User: Which surface of the bacterial CENP-V/GFA domain-containing protein is there for this 80-residue minibinder to cover?

Target: MPLYEGRCHCGALTLSYTTASEPGAIQPRACDCSYCTRQGAMYVSDPAGSLSLAGEPRIYRQGEERAEFLSCGRCGVLLAVVHQQRGAVNVRCLERFAEFGSPVAVSPQQLSADEKVARWLANWTPLL

Starting binder: GLEEFFSDEEDQRKIRELMEYIEYFEENEDKMSDEEKFRYFKEFRALVQELEVNGEELNFLQAEFPEFFAKMRKFFLYRN

The two are predicted to dock like this:
């Protein structure tokens, strides 16, 4: 299964993301909430893949305190959002970002708290 | 058994190898320093990639060994 490496700007926080999908077939999800729009974040995930991170992230909690946003503790770049054992990757941090497809707008903030968790469980990547 | 979750014999052998790796850790972790545990976790992550473990297999392993995976994440995310 292909592996895609990512890092923050300074290199102190890194990730590895595996997916069977070709990057051009993957449409990153541009969340419209105020945090994600201020970050310019777009997410990819694959429930059949894997996600691992290394480093000391700064954690910011949103979404009824259930979603944890992991940014580099040194340079501040956002790499991933996680909940329990699953996560999604900020595709802008992947070395091969330019190969991914056109983003699609999504509005998860219109979902209830339980609906958000169900969406994450269905769509996010198993975290190592 | 594994055949109830994974029909392919190669997948079953792959998962069994990983389970044995985790079980050895759980039986011997009290004899390991933090540095040795960190090295063990790095090797485990490398093995997962080498064997091309997929998300369904990872979900199974995490359900079977939740403490192992929680400890591994702690060593990579919150301690370094």
């Amino acid at each position: 299964m292909p592996l895609y490496e990512g890092r923050c700007h300074c290199g102190a926080l890194t990730l590895s993301y595996t997916t069977a999908s070709e990057p051009g077939a993957i449409q990153p999800r541009a969340c419209d909430c105020s945090y994600c729009t201020r970050q310019g974040a777009m997410y990819v995930s694959d429930p059949a893949g894997s996600l691992s991170l290394a480093g000391e992230p700064r954690i910011y909690r949103q979404g009824e305190e259930r979603a944890e946003f992991l940014s580099c503790g040194r340079c501040g770049v956002l790499l991933a959002v996680v909940h329990q054992q699953r996560g999604a990757v900020n595709v802008r941090c992947l070395e091969r970002f330019a190969e991914f497809g056109s983003p699609v707008a999504v509005s998860p903030q219109q979902l209830s708290a339980d609906e958000k968790v169900a969406r994450w469980l269905a769509n996010w990547t198993p975290l190592l | 058994g594994l055949e109830e979750f994974f029909s392919d014999e190669e997948d079953q052998r792959k998962i069994r190898e990983l389970m044995e790796y985790i079980e050895y850790f759980e039986e011997n972790e009290d004899k390991m320093s933090d540095e040795e545990k960190f090295r063990y976790f790095k090797e485990f992550r490398a093995l997962v990639q080498e064997l091309e473990v997929n998300g369904e297999e990872l979900n199974f392993l995490q359900a079977e060994f939740p403490e192992f995976f929680a400890k591994m994440r702690k060593f990579f995310l919150y301690r370094n």

Model: It is a patch of strands and loops mixing leucines with polar side chains, although the starting design has no reliably predicted position on it. All structures and changes in binding here come from computation, and none is confirmed by measurement.

User: If we change binder glycine 55 to alanine and arginine 73 to isoleucine, do we lose affinity?

Model: Yes, predicted affinity falls. The substitutions sit in helices 3 and 4, but neither design docks convincingly, so contacts cannot explain the drop.

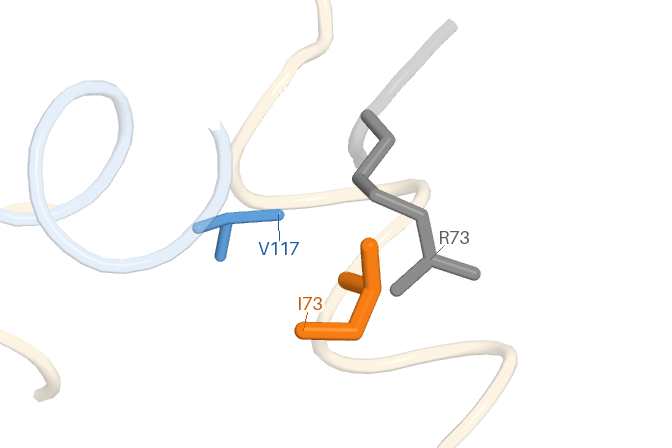
Arginine 73 to isoleucine near target Val117, with the old binder laid onto the new pose, the old side chain gray, the new one orange and the target blue. In every panel, a dashed line is a polar contact in that particular model; only those that persist from model to model count as bonds in the text.

User: Suppose someone switches glutamate 4 to aspartate and arginine 45 to glutamate. Would that be an upgrade for binding?

Model: No, a predicted downgrade. Placement stays uncertain, so neither the loop substitution at 4 nor the charge reversal in helix 2 can be singled out.

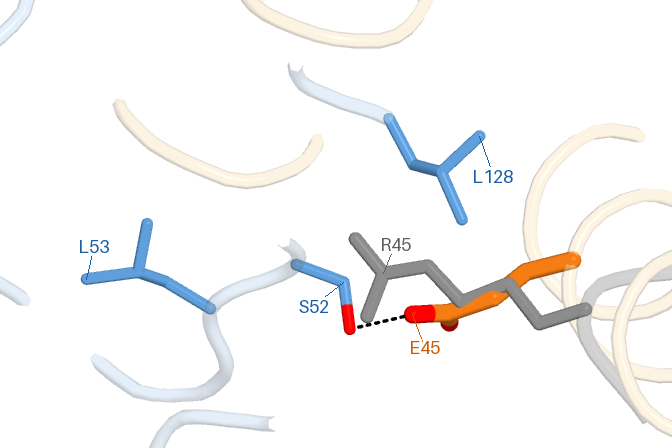
Arginine 45 to glutamate, with target Ser52, Leu53 and Leu128.

User: Is glutamate 52 to threonine with leucine 77 to glutamine an upgrade?

Model: No, a computed downgrade. These loop and helix 4 positions have no trustworthy contacts before or after, and the starting design remains the current lead.

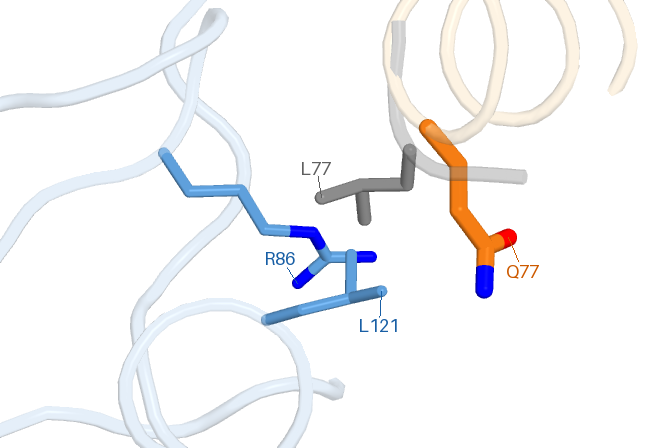
Leucine 77 to glutamine near target Arg86 and Leu121, with the old binder laid onto the new pose.

User: If we change asparagine 59 to threonine, do we lose affinity?

Model: No, we gain a great deal of predicted affinity. The binder now takes a definite position, with Thr59 in helix 3 hydrogen-bonding to target Arg86. Its short hydroxyl-bearing side chain may suit that partner's geometry. This becomes the current lead.

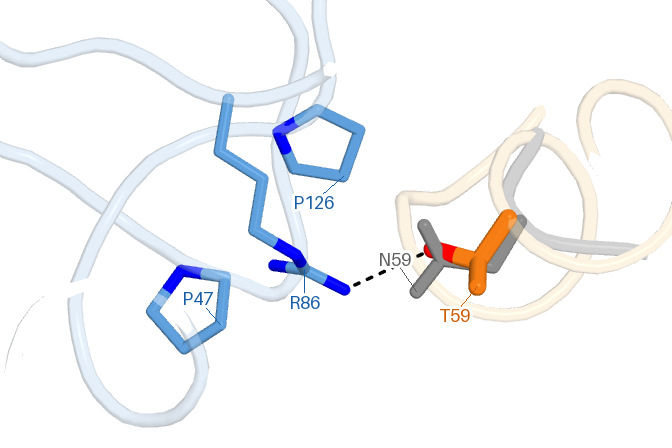
Asparagine 59 to threonine, with target Pro47, Arg86 and Pro126.

User: Suppose someone switches both glutamate 52 and asparagine 54 to isoleucine. Would that be an upgrade?

Model: No, a modelled downgrade. In the binder's loop, position 52 still only grazes target Met1, while 54 trades light touches on target Met1, Ala48 and Gly49 for packing against Met1. Binder Tyr78 gains a hydrogen bond to target Glu68, but binder Leu77 leaves target Ala54. The added hydrophobic surface seems to buy little.

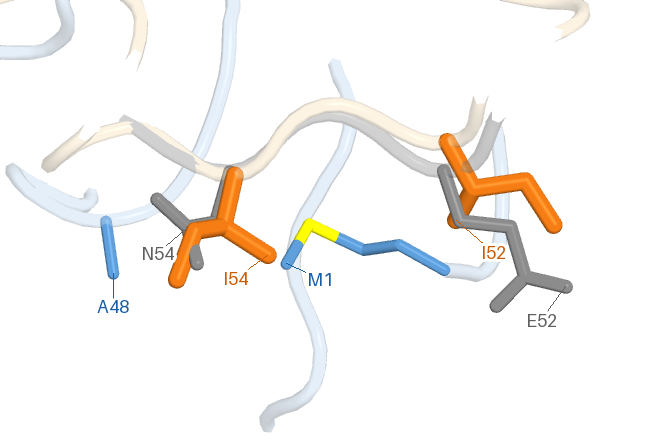
Glutamate 52 and asparagine 54 to isoleucine, with target Met1 and Ala48.

User: Is arginine 45 to valine an upgrade?

Model: No, a large predicted downgrade. Binder Arg45 rests against target Ser52 and Leu128 and hydrogen-bonds to the target backbone at Leu53 and Leu128. Valine has neither the reach nor the side-chain donors, which probably explains why the binder loses its reliable placement.

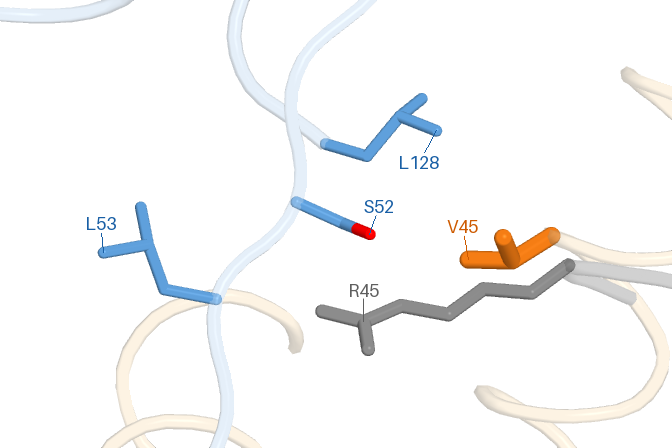
Arginine 45 to valine, with target Ser52, Leu53 and Leu128.

User: If we change leucine 58 to isoleucine and phenylalanine 76 to methionine, do we lose affinity?

Model: No, we are predicted to gain it, and both join the current lead. In helix 3, Ile58 keeps target Ser50 and Pro126 and adds Leu128. In helix 4, Met76 gives up packing against target Ala54 but retains a backbone hydrogen bond with target Gly55. Binder Gln49 and Gln62 gain hydrogen bonds to target Ser50 and the Gln85 backbone, respectively, and binder Phe69 meets target Leu128. Enclosing that leucine may help, though neither substitution is tested alone.

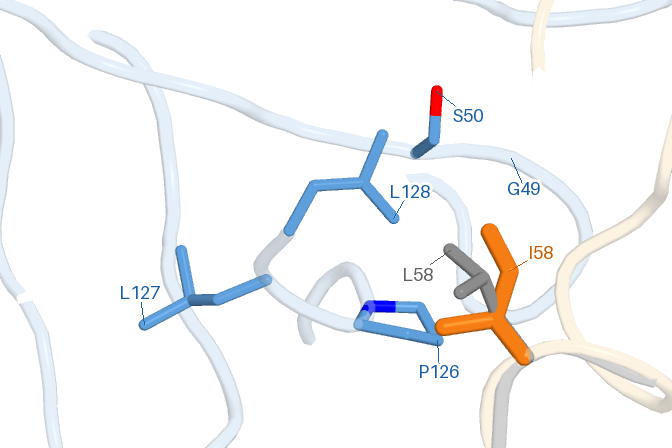
Leucine 58 to isoleucine, with target Ser50, Pro126 and Leu128.

User: Suppose someone switches tyrosine 78 to phenylalanine. Would that be an upgrade?

Model: No, more of a wash in the predictions, so tyrosine stays. Either ring at this loop position lies against target Pro57 and Ile59, suggesting that the hydroxyl adds little.

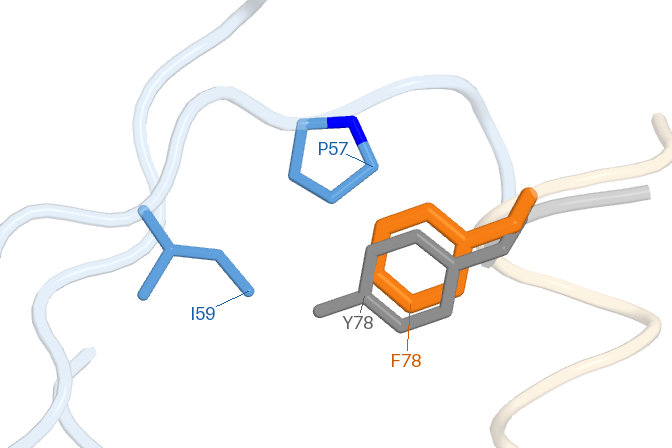
Tyrosine 78 to phenylalanine, with target Pro57 and Ile59.

User: Is arginine 45 to glutamate with methionine 72 to arginine an upgrade?

Model: No, more of a computed sidegrade, and it is not kept. Binder Glu45 hydrogen-bonds to target Ser52 and touches Leu128, but loses both bonds to the target backbone. In helix 4, Arg72 preserves methionine's packing against target Leu128 and adds a bond to its backbone. That leucine ends the target chain, where a negative charge is expected, so one arginine may stand in for the other.

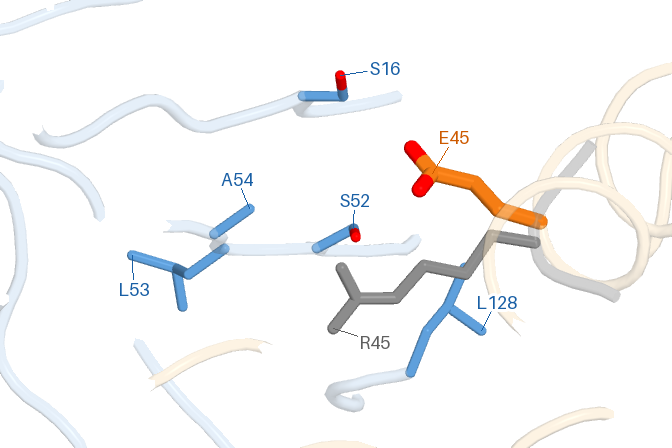
Arginine 45 to glutamate, with target Ser52, Leu53 and Leu128.

User: If we change arginine 45 to glutamate and valine 53 to alanine, do we lose affinity?

Model: Yes, predicted affinity falls sharply, and the binder no longer docks convincingly. Its loop residue Val53 has no lasting target contact in the current lead, so the likelier cause is losing Arg45's hydrogen bonds with no replacement arginine.

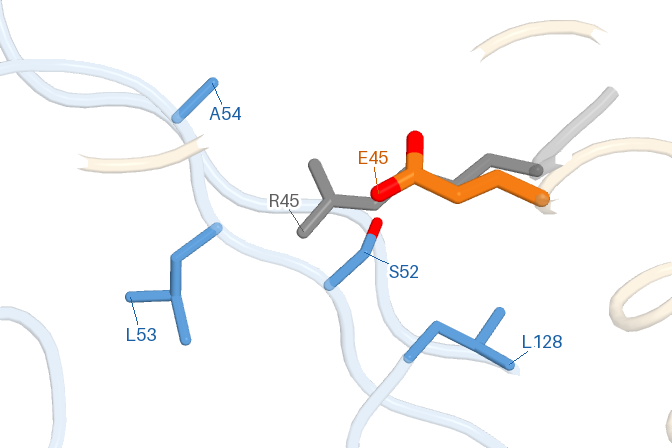
Arginine 45 to glutamate near target Ser52, Leu53 and Leu128, with the variant laid onto the earlier design's pose.

User: Suppose someone switches glutamate 57 to methionine. Would that be an upgrade?

Model: No, a predicted wash, so glutamate stays. Neither side chain at this helix 3 position consistently reaches the target, which probably explains the indifference.

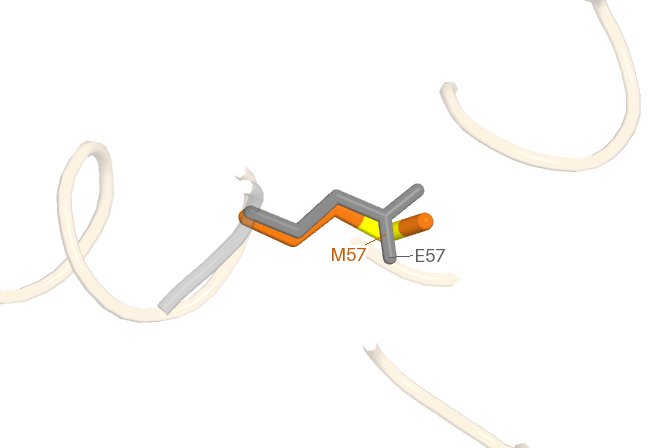
Glutamate 57 to methionine, with no target residue close enough to draw.

User: Is leucine 77 to tyrosine an upgrade?

Model: No, a modelled sidegrade. Tyrosine keeps target Leu53 and Pro57, exchanges Ala54 for Leu127 and Leu128, and hydrogen-bonds to the target backbone at Leu53 and Leu128. Binder Arg73 and Tyr78 pick up target Gln84 and Glu68, respectively. However, binder Gln49 loses target Leu3 and Ser50, and binder Phe69 loses target Leu128. Gains and losses appear to cancel, and leucine stays.

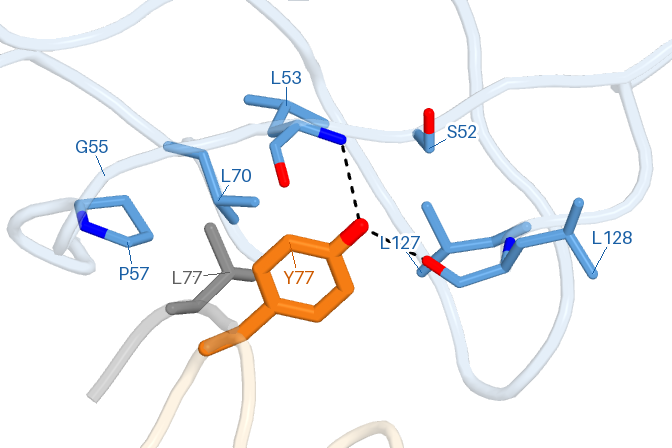
Leucine 77 to tyrosine, with target Leu53, Pro57, Leu127 and Leu128.

User: If we change valine 48 to leucine and methionine 76 to serine, do we lose affinity?

Model: Yes, computed affinity falls steeply. Position 48 in helix 2 still touches target Leu128. Binder Ser76 keeps the backbone bond with target Gly55 and adds a hydrogen bond to the target backbone at Leu53, as binder Arg73 does at Leu127. Yet binder Arg45 loses target Ser52 and both backbone bonds. That may be the cost, though this trial cannot say which substitution causes it.

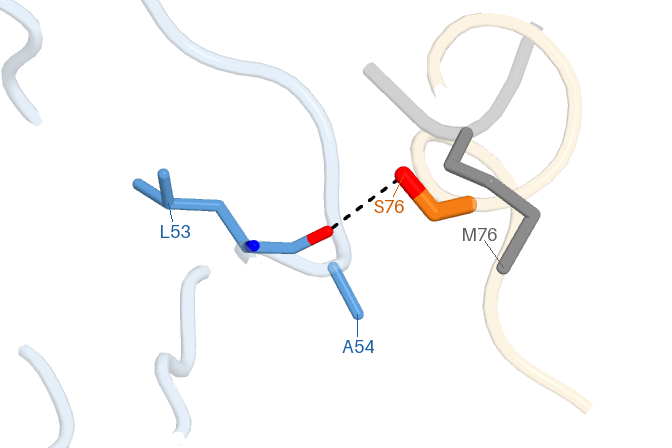
Methionine 76 to serine, with target Leu53 and Ala54.

User: Suppose someone switches leucine 2 to valine and glutamine 49 to isoleucine. Would that be an upgrade?

Model: Yes, a predicted upgrade, and both enter the current lead. Binder loop position 2 has no stable contact either way. In helix 2, Gln49 packs against target Leu3 and hydrogen-bonds to Ser50, whereas Ile49 only brushes target Leu3 and Thr18. Binder Arg73 also loses its packing against target Leu127. These contacts do not explain the gain.

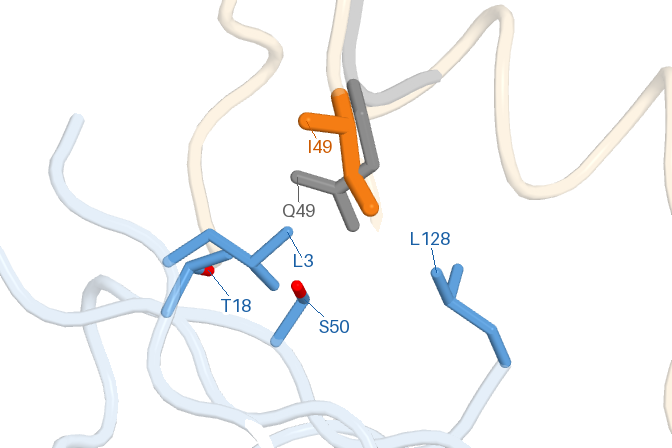
Glutamine 49 to isoleucine, with target Leu3, Thr18 and Ser50.

User: Is arginine 16 to tyrosine with arginine 45 to glutamate an upgrade?

Model: No, a large computed downgrade. Position 16 in helix 1 has no persistent target contact in either form. Binder Glu45 packs against and hydrogen-bonds to target Ser52 but loses Leu53 and Leu128, while binder Tyr78 shifts from target Glu56 to Ile59. Glutamate cannot donate arginine's hydrogen bonds, which plausibly accounts for the loss.

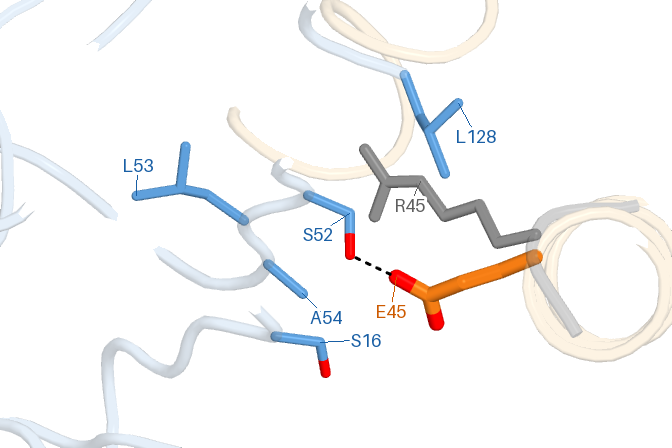
Arginine 45 to glutamate, with target Ser52, Leu53 and Leu128.

User: If we change phenylalanine 69 to glutamine, do we lose affinity?

Model: Yes, predicted affinity falls a long way. This helix 4 residue leaves target Leu128 to touch Gln85 and bond to the Leu127 backbone. Binder Gly55 gains a backbone bond with target Gly49, and binder Tyr78 moves from target Glu56 to Ile59. Meanwhile, binder Arg45 and Met76 lose their bonds to target Leu128 and Gly55, respectively. The nonpolar ring seems to both cover the leucine and steady the surrounding contacts.

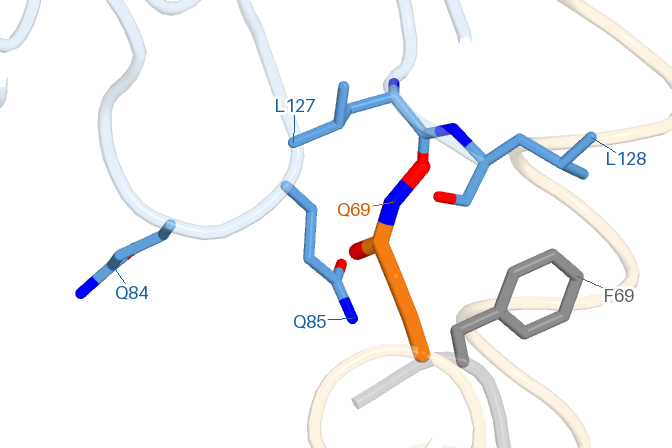
Phenylalanine 69 to glutamine, with target Gln85, Leu127 and Leu128.

User: Which design comes out best, and what does this target want?

Model: The best carries leucine 2 to valine, glutamine 49 to isoleucine, leucine 58 to isoleucine, asparagine 59 to threonine and phenylalanine 76 to methionine. It is predicted to bind far better than the start, with a confidently modelled interface.

Final binder: GVEEFFSDEEDQRKIRELMEYIEYFEENEDKMSDEEKFRYFKEFRALVIELEVNGEEITFLQAEFPEFFAKMRKFMLYRN

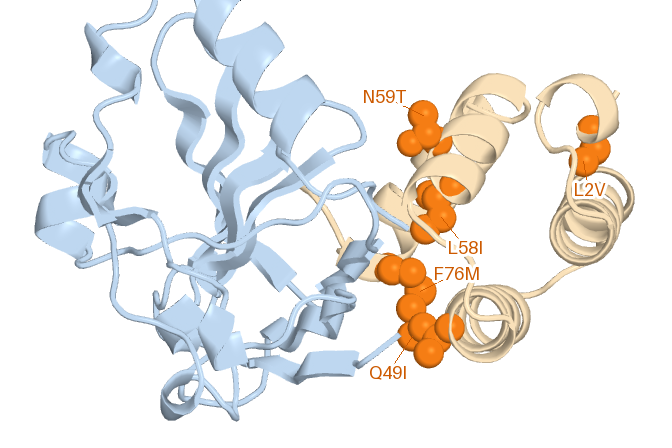
The whole final complex, with the target pale blue, the binder pale orange and side chains that differ from the start as orange spheres.

The predictions favor surrounding the target's terminal Leu128 with nonpolar side chains, here binder Val48, Ile58, Phe69 and Met72. They also favor a long, positive hydrogen-bond donor, binder Arg45, reaching the target backbone at Leu53 and Leu128, and threonine at binder position 59 facing target Arg86. Along target residues 53 to 59, binder Met76 supplies a backbone bond, while position 77 accepts leucine or tyrosine and 78 accepts tyrosine or phenylalanine.

They disfavor glutamine at binder position 69, leucine at 48 together with serine at 76, and removing Arg45, which is tolerated only alongside an arginine at 72. Extra hydrogen bonds elsewhere are no assurance of better predicted binding when these central contacts are disturbed.